# Fitting a Nanobody to an Anti-Sigma Factor Antagonist

A surface that mixes acidic, basic and nonpolar side chains poses a difficult chemical problem: a binder must cover the oily groups while compensating the polar ones for the water they lose. The target here, an anti-sigma factor antagonist from Planctomycetia, presented such a surface. All structures and binding effects described here were inferred by computation, not observed.

Target sequence: MQVNVEQFGDVAVARVEADYLDASNEEDLRRELAPTLASFRKIVLDLGRIQFMDSRGCGVILSCLKQLAGAGGDLKLCRPTPPVRSVFTMIRLHKICEILDTAEEAVRAFQTGT

Starting nanobody: QVQLVESGGGLVQSGDSLRLSCTASGRISDFNAVGWYRQAPGKRRELVADIDGGLPPRYADSVKGRFTISRDNTKDTVYLQMNSLKPEDTAVYYCNAYNLLEDEDYWGKGTQVTVSS

Predicted starting complex, target first:
């Protein structure tokens, strides 16, 4: 699994280059994100390639959010596909993590303090 | 803390069937995912089958068509029906339950399955 990271000021945009996120690859994502989580407190996770996500995939997202919140930072998500958005709504992730349609919107949300 | 207790392992011959059971001390329906993993000597633990939310059951390629996972929420039990067993299925089989909000796994102590030629 590859994660492509672009920096916009103090915000990192991490794009997950996989078609799914589940029990088979979630540990790889945790490993690939670790350097970014150590270096940035404002992270956007771009999920635009993900067509399928199970509970363990969601667990990676929650773990990242907990780690960033503990460090005084935050996690925002962008570009969820329809099936992924349905999962996020079902677990009420939108109540604790901002989910945006584009990476640009997510970066701007950090810049406006929302 | 939730405890998971596996049963149904044993020594069988190639081609035989076994049914593993895993009973939870709490409500199995409270977990987002439940499943079976196995570990052979000298190998990493690998997913065998799981049930995750409303998704179809998922199987490792090596067991597709031979193994069937199911659960009974009224008995707080997860089953693994293992048909057409092969020597390469020999392993310790572990029950697993995953809590999403806590990002925590709960593991049983395992049950040995040994398949002789």
């Amino acid at each position: 699994m590859q994660v492509n990271v672009e920096q916009f000021g103090d915000v990192a945009v991490a794009r997950v280059e996989a078609d799914y996120l589940d029990a088979s690859n979630e540990e790889d994502l945790r490993r690939e994100l670790a350097p970014t989580l150590a270096s940035f407190r404002k992270i956007v996770l771009d999920l635009g390639r993900i067509q399928f996500m199970d509970s363990r995939g969601c667990g990676v997202i929650l773990s990242c959010l907990k780690q960033l919140a503990g460090a005084g930072g935050d996690l925002k998500l962008c570009r969820p596909t329809p099936p992924v958005r349905s999962v996020f709504t079902m677990i009420r992730l939108h109540k604790i993590c901002e989910i945006l349609d584009t990476a640009e919107e997510a970066v701007r949300a950090f810049q406006t303090g929302t | 803390q939730v405890q998971l207790v596996e049963s149904g392992g044993g020594l069988v011959q190639s081609g035989d069937s076994l049914r593993l059971s895993c009973t939870a001390s709490g409500r199995i329906s409270d977990f987002n995912a439940v499943g079976w993993y196995r570990q052979a000597p000298g190998k990493r633990r690998e997913l065998v089958a799981d049930i995750d939310g409303g998704l179809p059951p998922r199987y490792a390629d090596s067991v597709k068509g031979r193994f069937t996972i199911s659960r009974d929420n009224t008995k707080d039990t997860v089953y693994l029906q293992m048909n057409s067993l092969k020597p390469e299925d020999t392993a310790v089989y572990y029950c697993n339950a995953y809590n999403l909000l806590e990002d925590e796994d709960y593991w049983g102590k395992g049950t040995q399955v040994t398949v002789s030629s």

Numbering runs sequentially along each chain, not by an antibody scheme, and residues belong to the binder unless assigned to the target.

In the starting model, the CDR2 loop placed D52 against target S55, L55 against target F52 and D54, and R58 in salt bridges with target D22 and D54. In CDR3, N96, Y98 and D105 gathered around target R56, while L100 covered a nonpolar patch. Each round edited the best design so far, called the incumbent.

## The CDR3 loop

Round 1 made the edit N99L in CDR3, and the ranking was essentially unchanged. Neither the asparagine nor the more hydrophobic leucine made steady contact with the target. Elsewhere, R58 lost its salt bridge to target D54, L100 left target I91, and R44 approached the like-charged target R31. The starting design remained the incumbent.

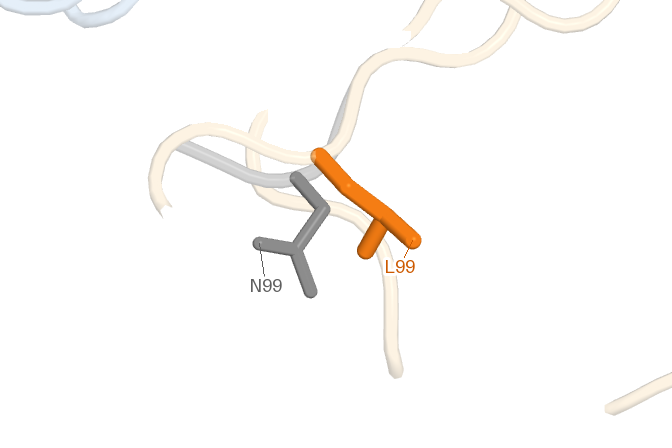
N99L, with the old side chain gray and the new one orange; target residues, blue in close-ups, are too distant to appear here. In every panel, a dashed line is a polar contact in that particular model; some don't hold up in repeat predictions, and the text doesn't count them.

Round 2 tried Y98H next door, which was predicted to bind far worse. The tyrosine had lain against target S55 and R56, whereas the histidine variant could not be placed reliably. The smaller, more polar ring may have offered too little surface to support the arginine.

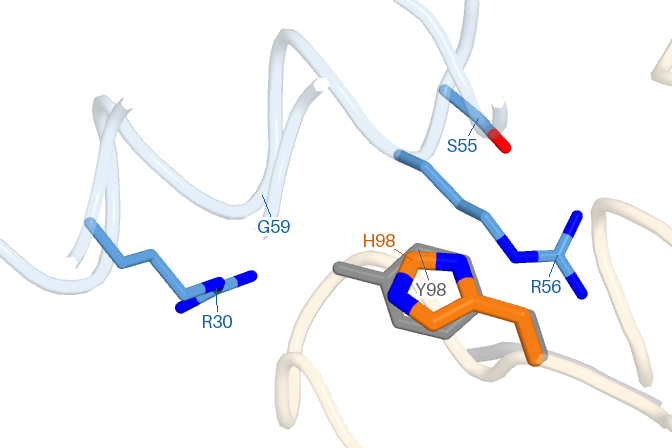
Y98H beside target R30, S55, R56 and G59.

## The CDR2 loop

In round 3, G53V was introduced into CDR2, and the modelled interface improved. Glycine had made no lasting contact, but valine reached target M90. A small branched hydrocarbon suits the flexible, nonpolar side chain of methionine, so added hydrophobic burial was a plausible cause. This design became the incumbent.

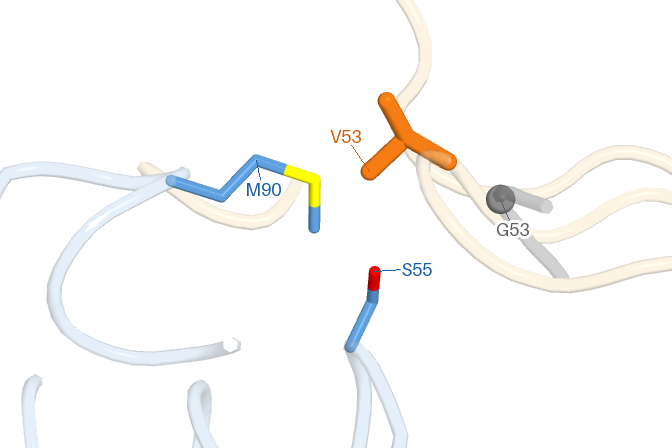
G53V with target S55 and M90.

Round 4 tested P57I further along the loop, and the design ranked worse. Neither residue engaged the target steadily, although D50 came close to the like-charged target D54. Losing proline's backbone constraint may have shifted the loop, but the contacts gave no firm explanation. The edit was dropped.

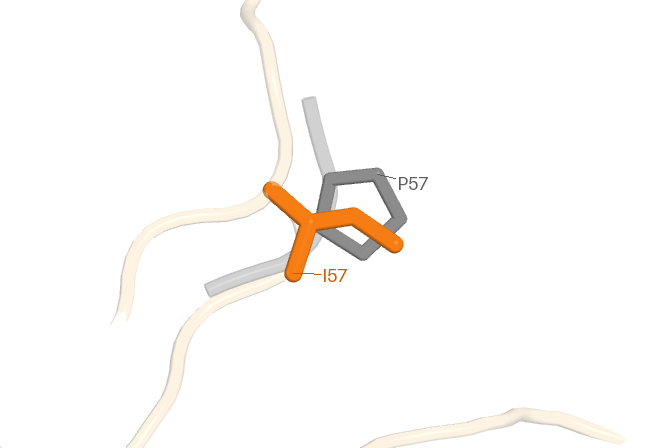
P57I, with no target residue near enough to draw.

## Around target S55 and the nonpolar patch

Round 5 combined D52E with Y98R and was predicted to destabilize the complex greatly. D52 had hydrogen-bonded to both the backbone and side chain of target S55, against which Y98 also rested. The variant had no dependable binding geometry. A longer acid could have strained those bonds, and arginine could have repelled target R56, but the effects were inseparable.

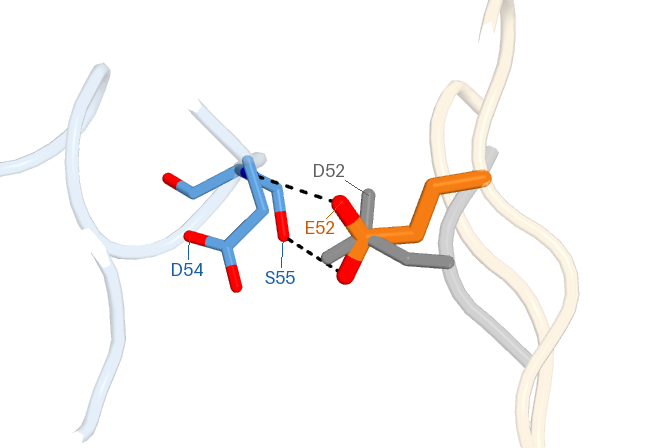
D52E next to target D54 and S55.

Round 6 paired D52Q with L100I, and the result ranked far worse. The original residues had held target S55 and the patch formed by target C58, L62 and I91; afterward, no convincing arrangement emerged. One edit lengthened and neutralized a hydrogen-bond acceptor while the other moved a hydrophobic branch, and either could have contributed.

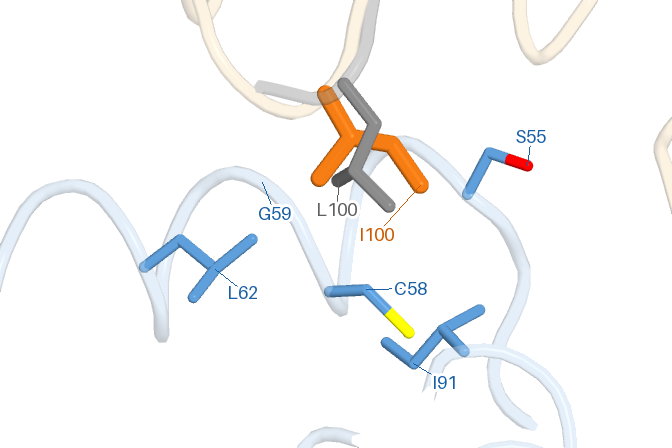
L100I among target S55, C58, G59, L62 and I91.

The edit in round 7, L100V, left predicted binding about the same. The shorter valine still touched target C58 but no longer reached target L62 or I91. Full coverage of this patch therefore seemed unnecessary. The incumbent kept its leucine.

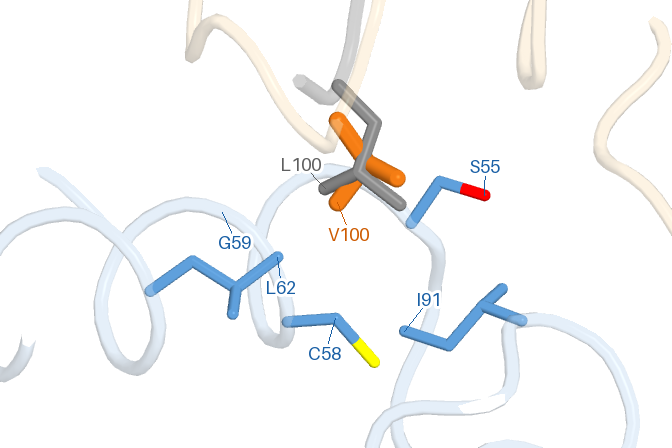
L100V facing target C58, L62 and I91.

Round 8 made two CDR3 edits, Y98K and D103G, which together were expected to hurt severely. Y98 had supported target S55 and R56, and D103 had formed a salt bridge with target R30. No trustworthy model of the new complex resulted. Adding a positive charge and removing a negative one probably suited this basic region poorly, though neither edit was isolated.

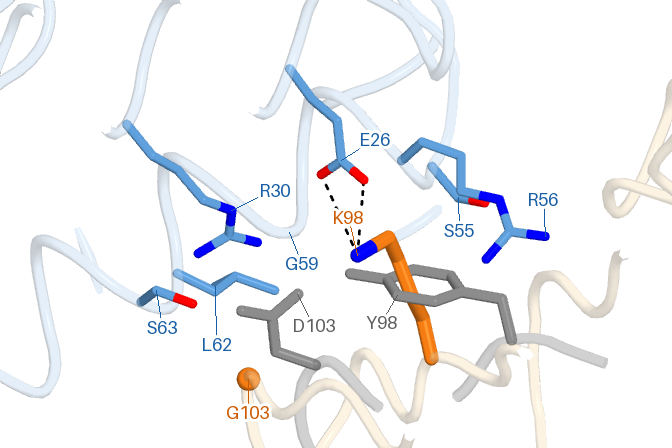
Y98K and D103G near target residues including R30, S55 and R56.

With Y98L in round 9, the modelled interface deteriorated. Leucine preserved contact with target S55 and R56, while L100 gained contact with target S55 and D103 switched its salt bridge from target R30 to target K66. An aliphatic group could evidently occupy the site, but tyrosine's broad ring and hydroxyl probably fitted it better. Y98 stayed.

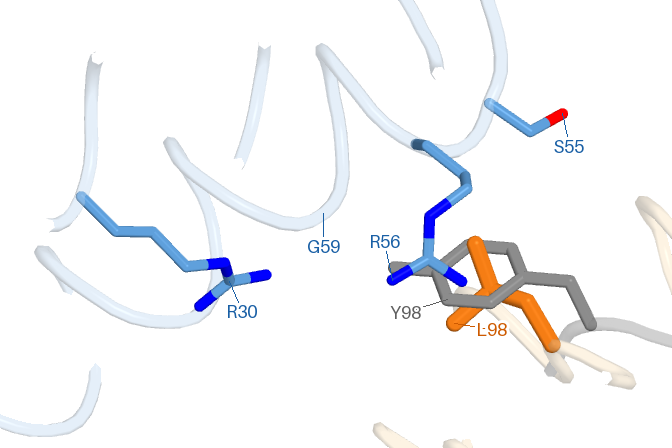
Y98L alongside target R30, S55, R56 and G59.

Round 10 introduced D52Y, and the design was predicted to bind much worse. The compact aspartate had hydrogen-bonded to target S55, whereas the tyrosine variant found no reliable placement. Removing a negative charge near target D54 apparently could not compensate for putting a bulky ring in a close polar fit.

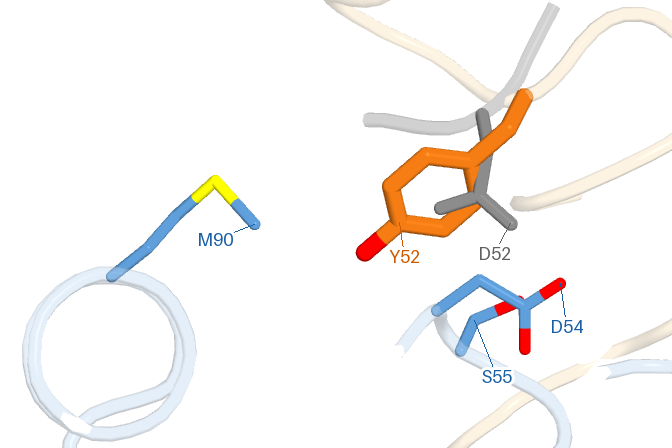
D52Y with target D54, S55 and M90.

## The charges around target R56 and K66

Round 11 made the edit D105S in CDR3, which was predicted to stabilize the complex. A salt bridge with target R56 gave way to a glancing contact. Meanwhile, A33 settled against that arginine and framework R45 paired with target E27, although R44 neared target R31 and L100 left target I91.

Salt bridges must repay the cost of stripping water from their charges, so a small neutral residue may have allowed a better overall fit. The new incumbent carried G53V and D105S.

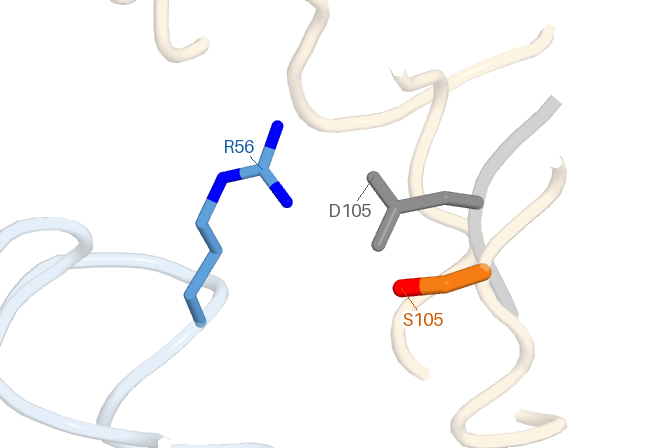
D105S beside target R56.

Round 12 tested E102L, also in CDR3, and it was expected neither to help nor to hurt. Glutamate and leucine each only grazed target K66, suggesting that neither charge nor hydrophobicity mattered much at this edge. The edit was not retained.

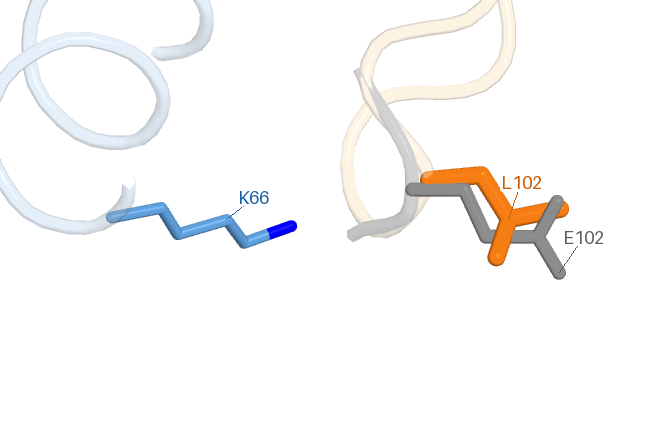
E102L beside target K66.

In round 13, N32D and G35R were placed in CDR1, and the modelled interface deteriorated sharply. Position 32 stayed in marginal contact with target S55. Where glycine had just brushed target R56, arginine reached target A23 and formed a salt bridge with target D54, but also brought positive charge near target R56.

L100 regained target I91, while A33, R45 and D50 lost their respective contacts with target R56, E27 and A23. Crowding and repulsion were plausible causes, although N32D could have shared the blame.

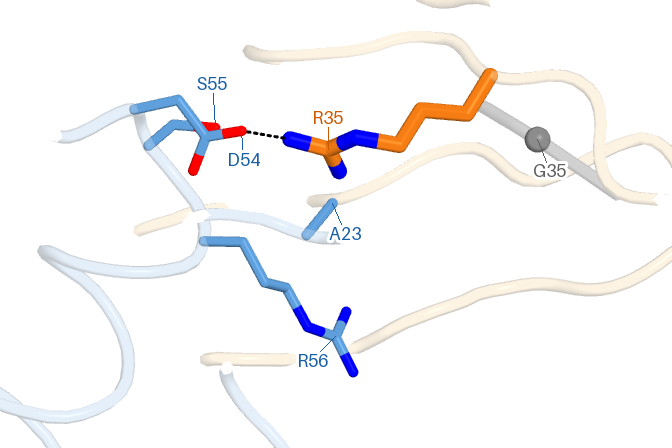
G35R among target A23, D54, S55 and R56.

## The CDR2 and CDR3 faces

Round 14 combined L55A with the reversion S105D and ranked worse. Alanine kept leucine's contact with target F52 but not with target D54. Aspartate restored the salt bridge to target R56, while the A33 and R45 contacts from round 11 disappeared. Renewed packing of V53 on target M90 and L100 on target I91 apparently fell short of compensating. Because the reversion undid a favorable edit, the cost of L55A itself remained uncertain.

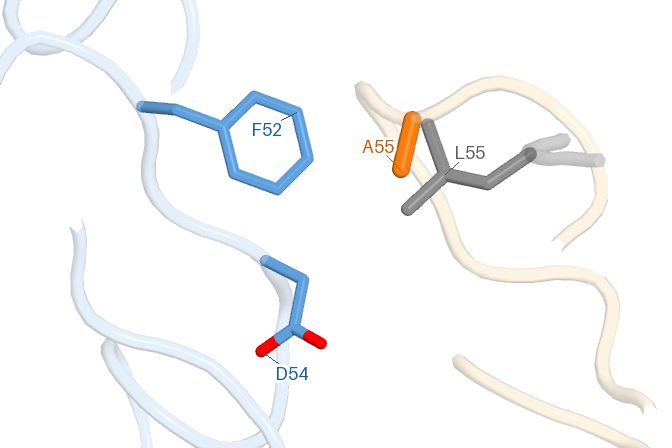
L55A against target F52 and D54.

Round 15 tried L100I alone, and the variant was predicted to bind worse. Isoleucine retained target C58 and L62 and added target S55, so lost packing did not explain the result. Nor did branching near the backbone by itself, since valine shares that feature and had been tolerated in an earlier incumbent.

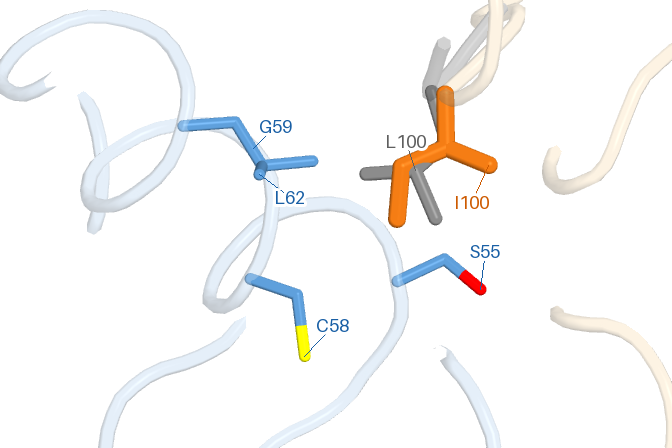
L100I with target S55, C58, G59 and L62.

In round 16, D52E on its own was expected to hurt. Glutamate kept the hydrogen bonds to target S55 and remained near target D54. D103 gained contact with target G59, but A33, D50 and L55 lost their packing on target R56, A23 and D54, respectively. Preserving the bonds with an extra methylene may have displaced the surrounding surface.

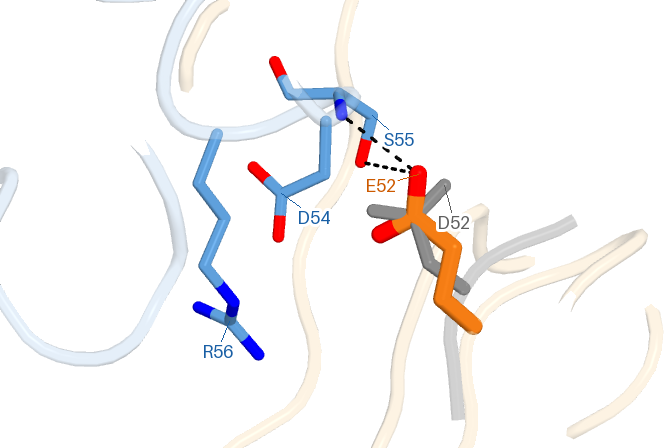
D52E near target D54, S55 and R56.

Round 17 introduced L100F, which ranked far worse. Phenylalanine touched target G59 and I91 in addition to leucine's partners, target C58 and L62. However, A33, R45 and D50 lost their hold on target R56, E27 and A23. The large rigid ring may have propped the proteins apart, trading distant contacts for local ones. The incumbent from round 11 stood.

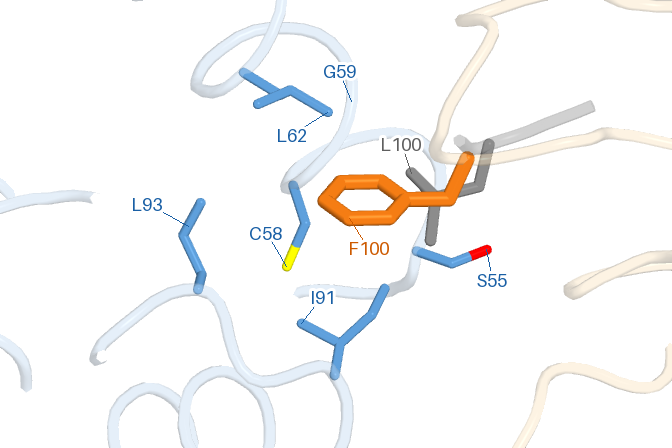
L100F among target S55, C58, G59, L62, I91 and L93.

Round 18 combined P57I with N99L, and the modelled interface improved. Neither position touched the target steadily before or after. Framework Y37, however, gained packing against target A23 and S24 and a hydrogen bond to the backbone of target A23. R44 moved away from the like-charged target R31, and the A33 and R45 contacts were lost.

These changes suggested an indirect shift in how the nanobody sat. In earlier incumbents, P57I alone had ranked worse and N99L had been neutral, so the gain could have depended on their pairing or on the changed background. Both edits were kept.

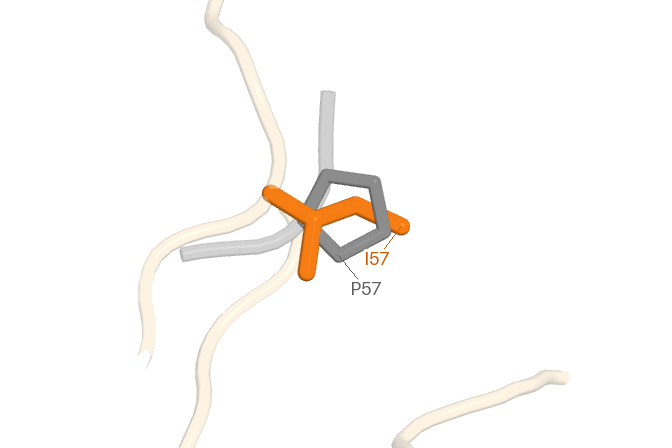
P57I, with the old binder laid onto the new pose and no target residue near enough to draw.

## The whole interface

The best design came from round 18 and carried G53V, P57I, N99L and D105S. It ranked far better than the start, and its interface was predicted with confidence.

Final nanobody: QVQLVESGGGLVQSGDSLRLSCTASGRISDFNAVGWYRQAPGKRRELVADIDVGLPIRYADSVKGRFTISRDNTKDTVYLQMNSLKPEDTAVYYCNAYLLLEDESYWGKGTQVTVSS

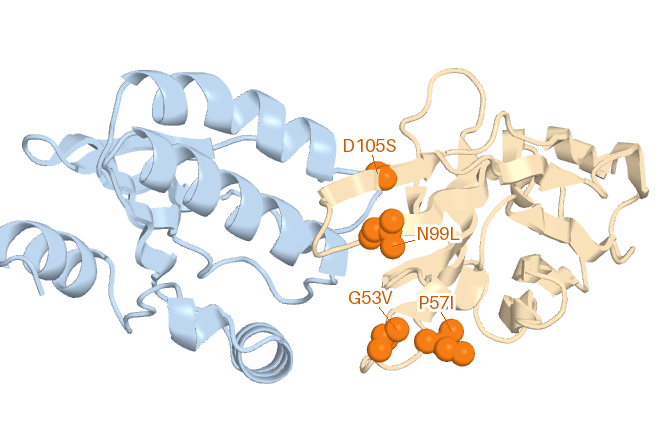
The final complex, with the target pale blue, the binder pale orange and side chains that differ from the start shown as orange spheres.

The predictions favored a close fit around target S55 and R56: a short hydrogen-bonding aspartate at binder position 52 and a tyrosine at 98, supported by polar contacts from D50 and N96 to the arginine. At position 100, they favored a modest aliphatic group against target C58, with leucine and valine comparable.

Around this center, the final model placed L55 on target D54 and M90, and the framework aromatics Y37 and W107 on target A23. R44, R58 and D103 formed salt bridges with target D28, D22 and R30, respectively. The predictions also preferred serine to aspartate at 105, I57 and L99 as a pair, and valine to glycine at 53, although the valine's contact with target M90 did not persist.

The edits to avoid, by these predictions, were longer side chains at 52, replacements for the tyrosine at 98, and isoleucine or phenylalanine at 100. New positive charge near target R56 was also suspect, though it was only tested alongside other edits.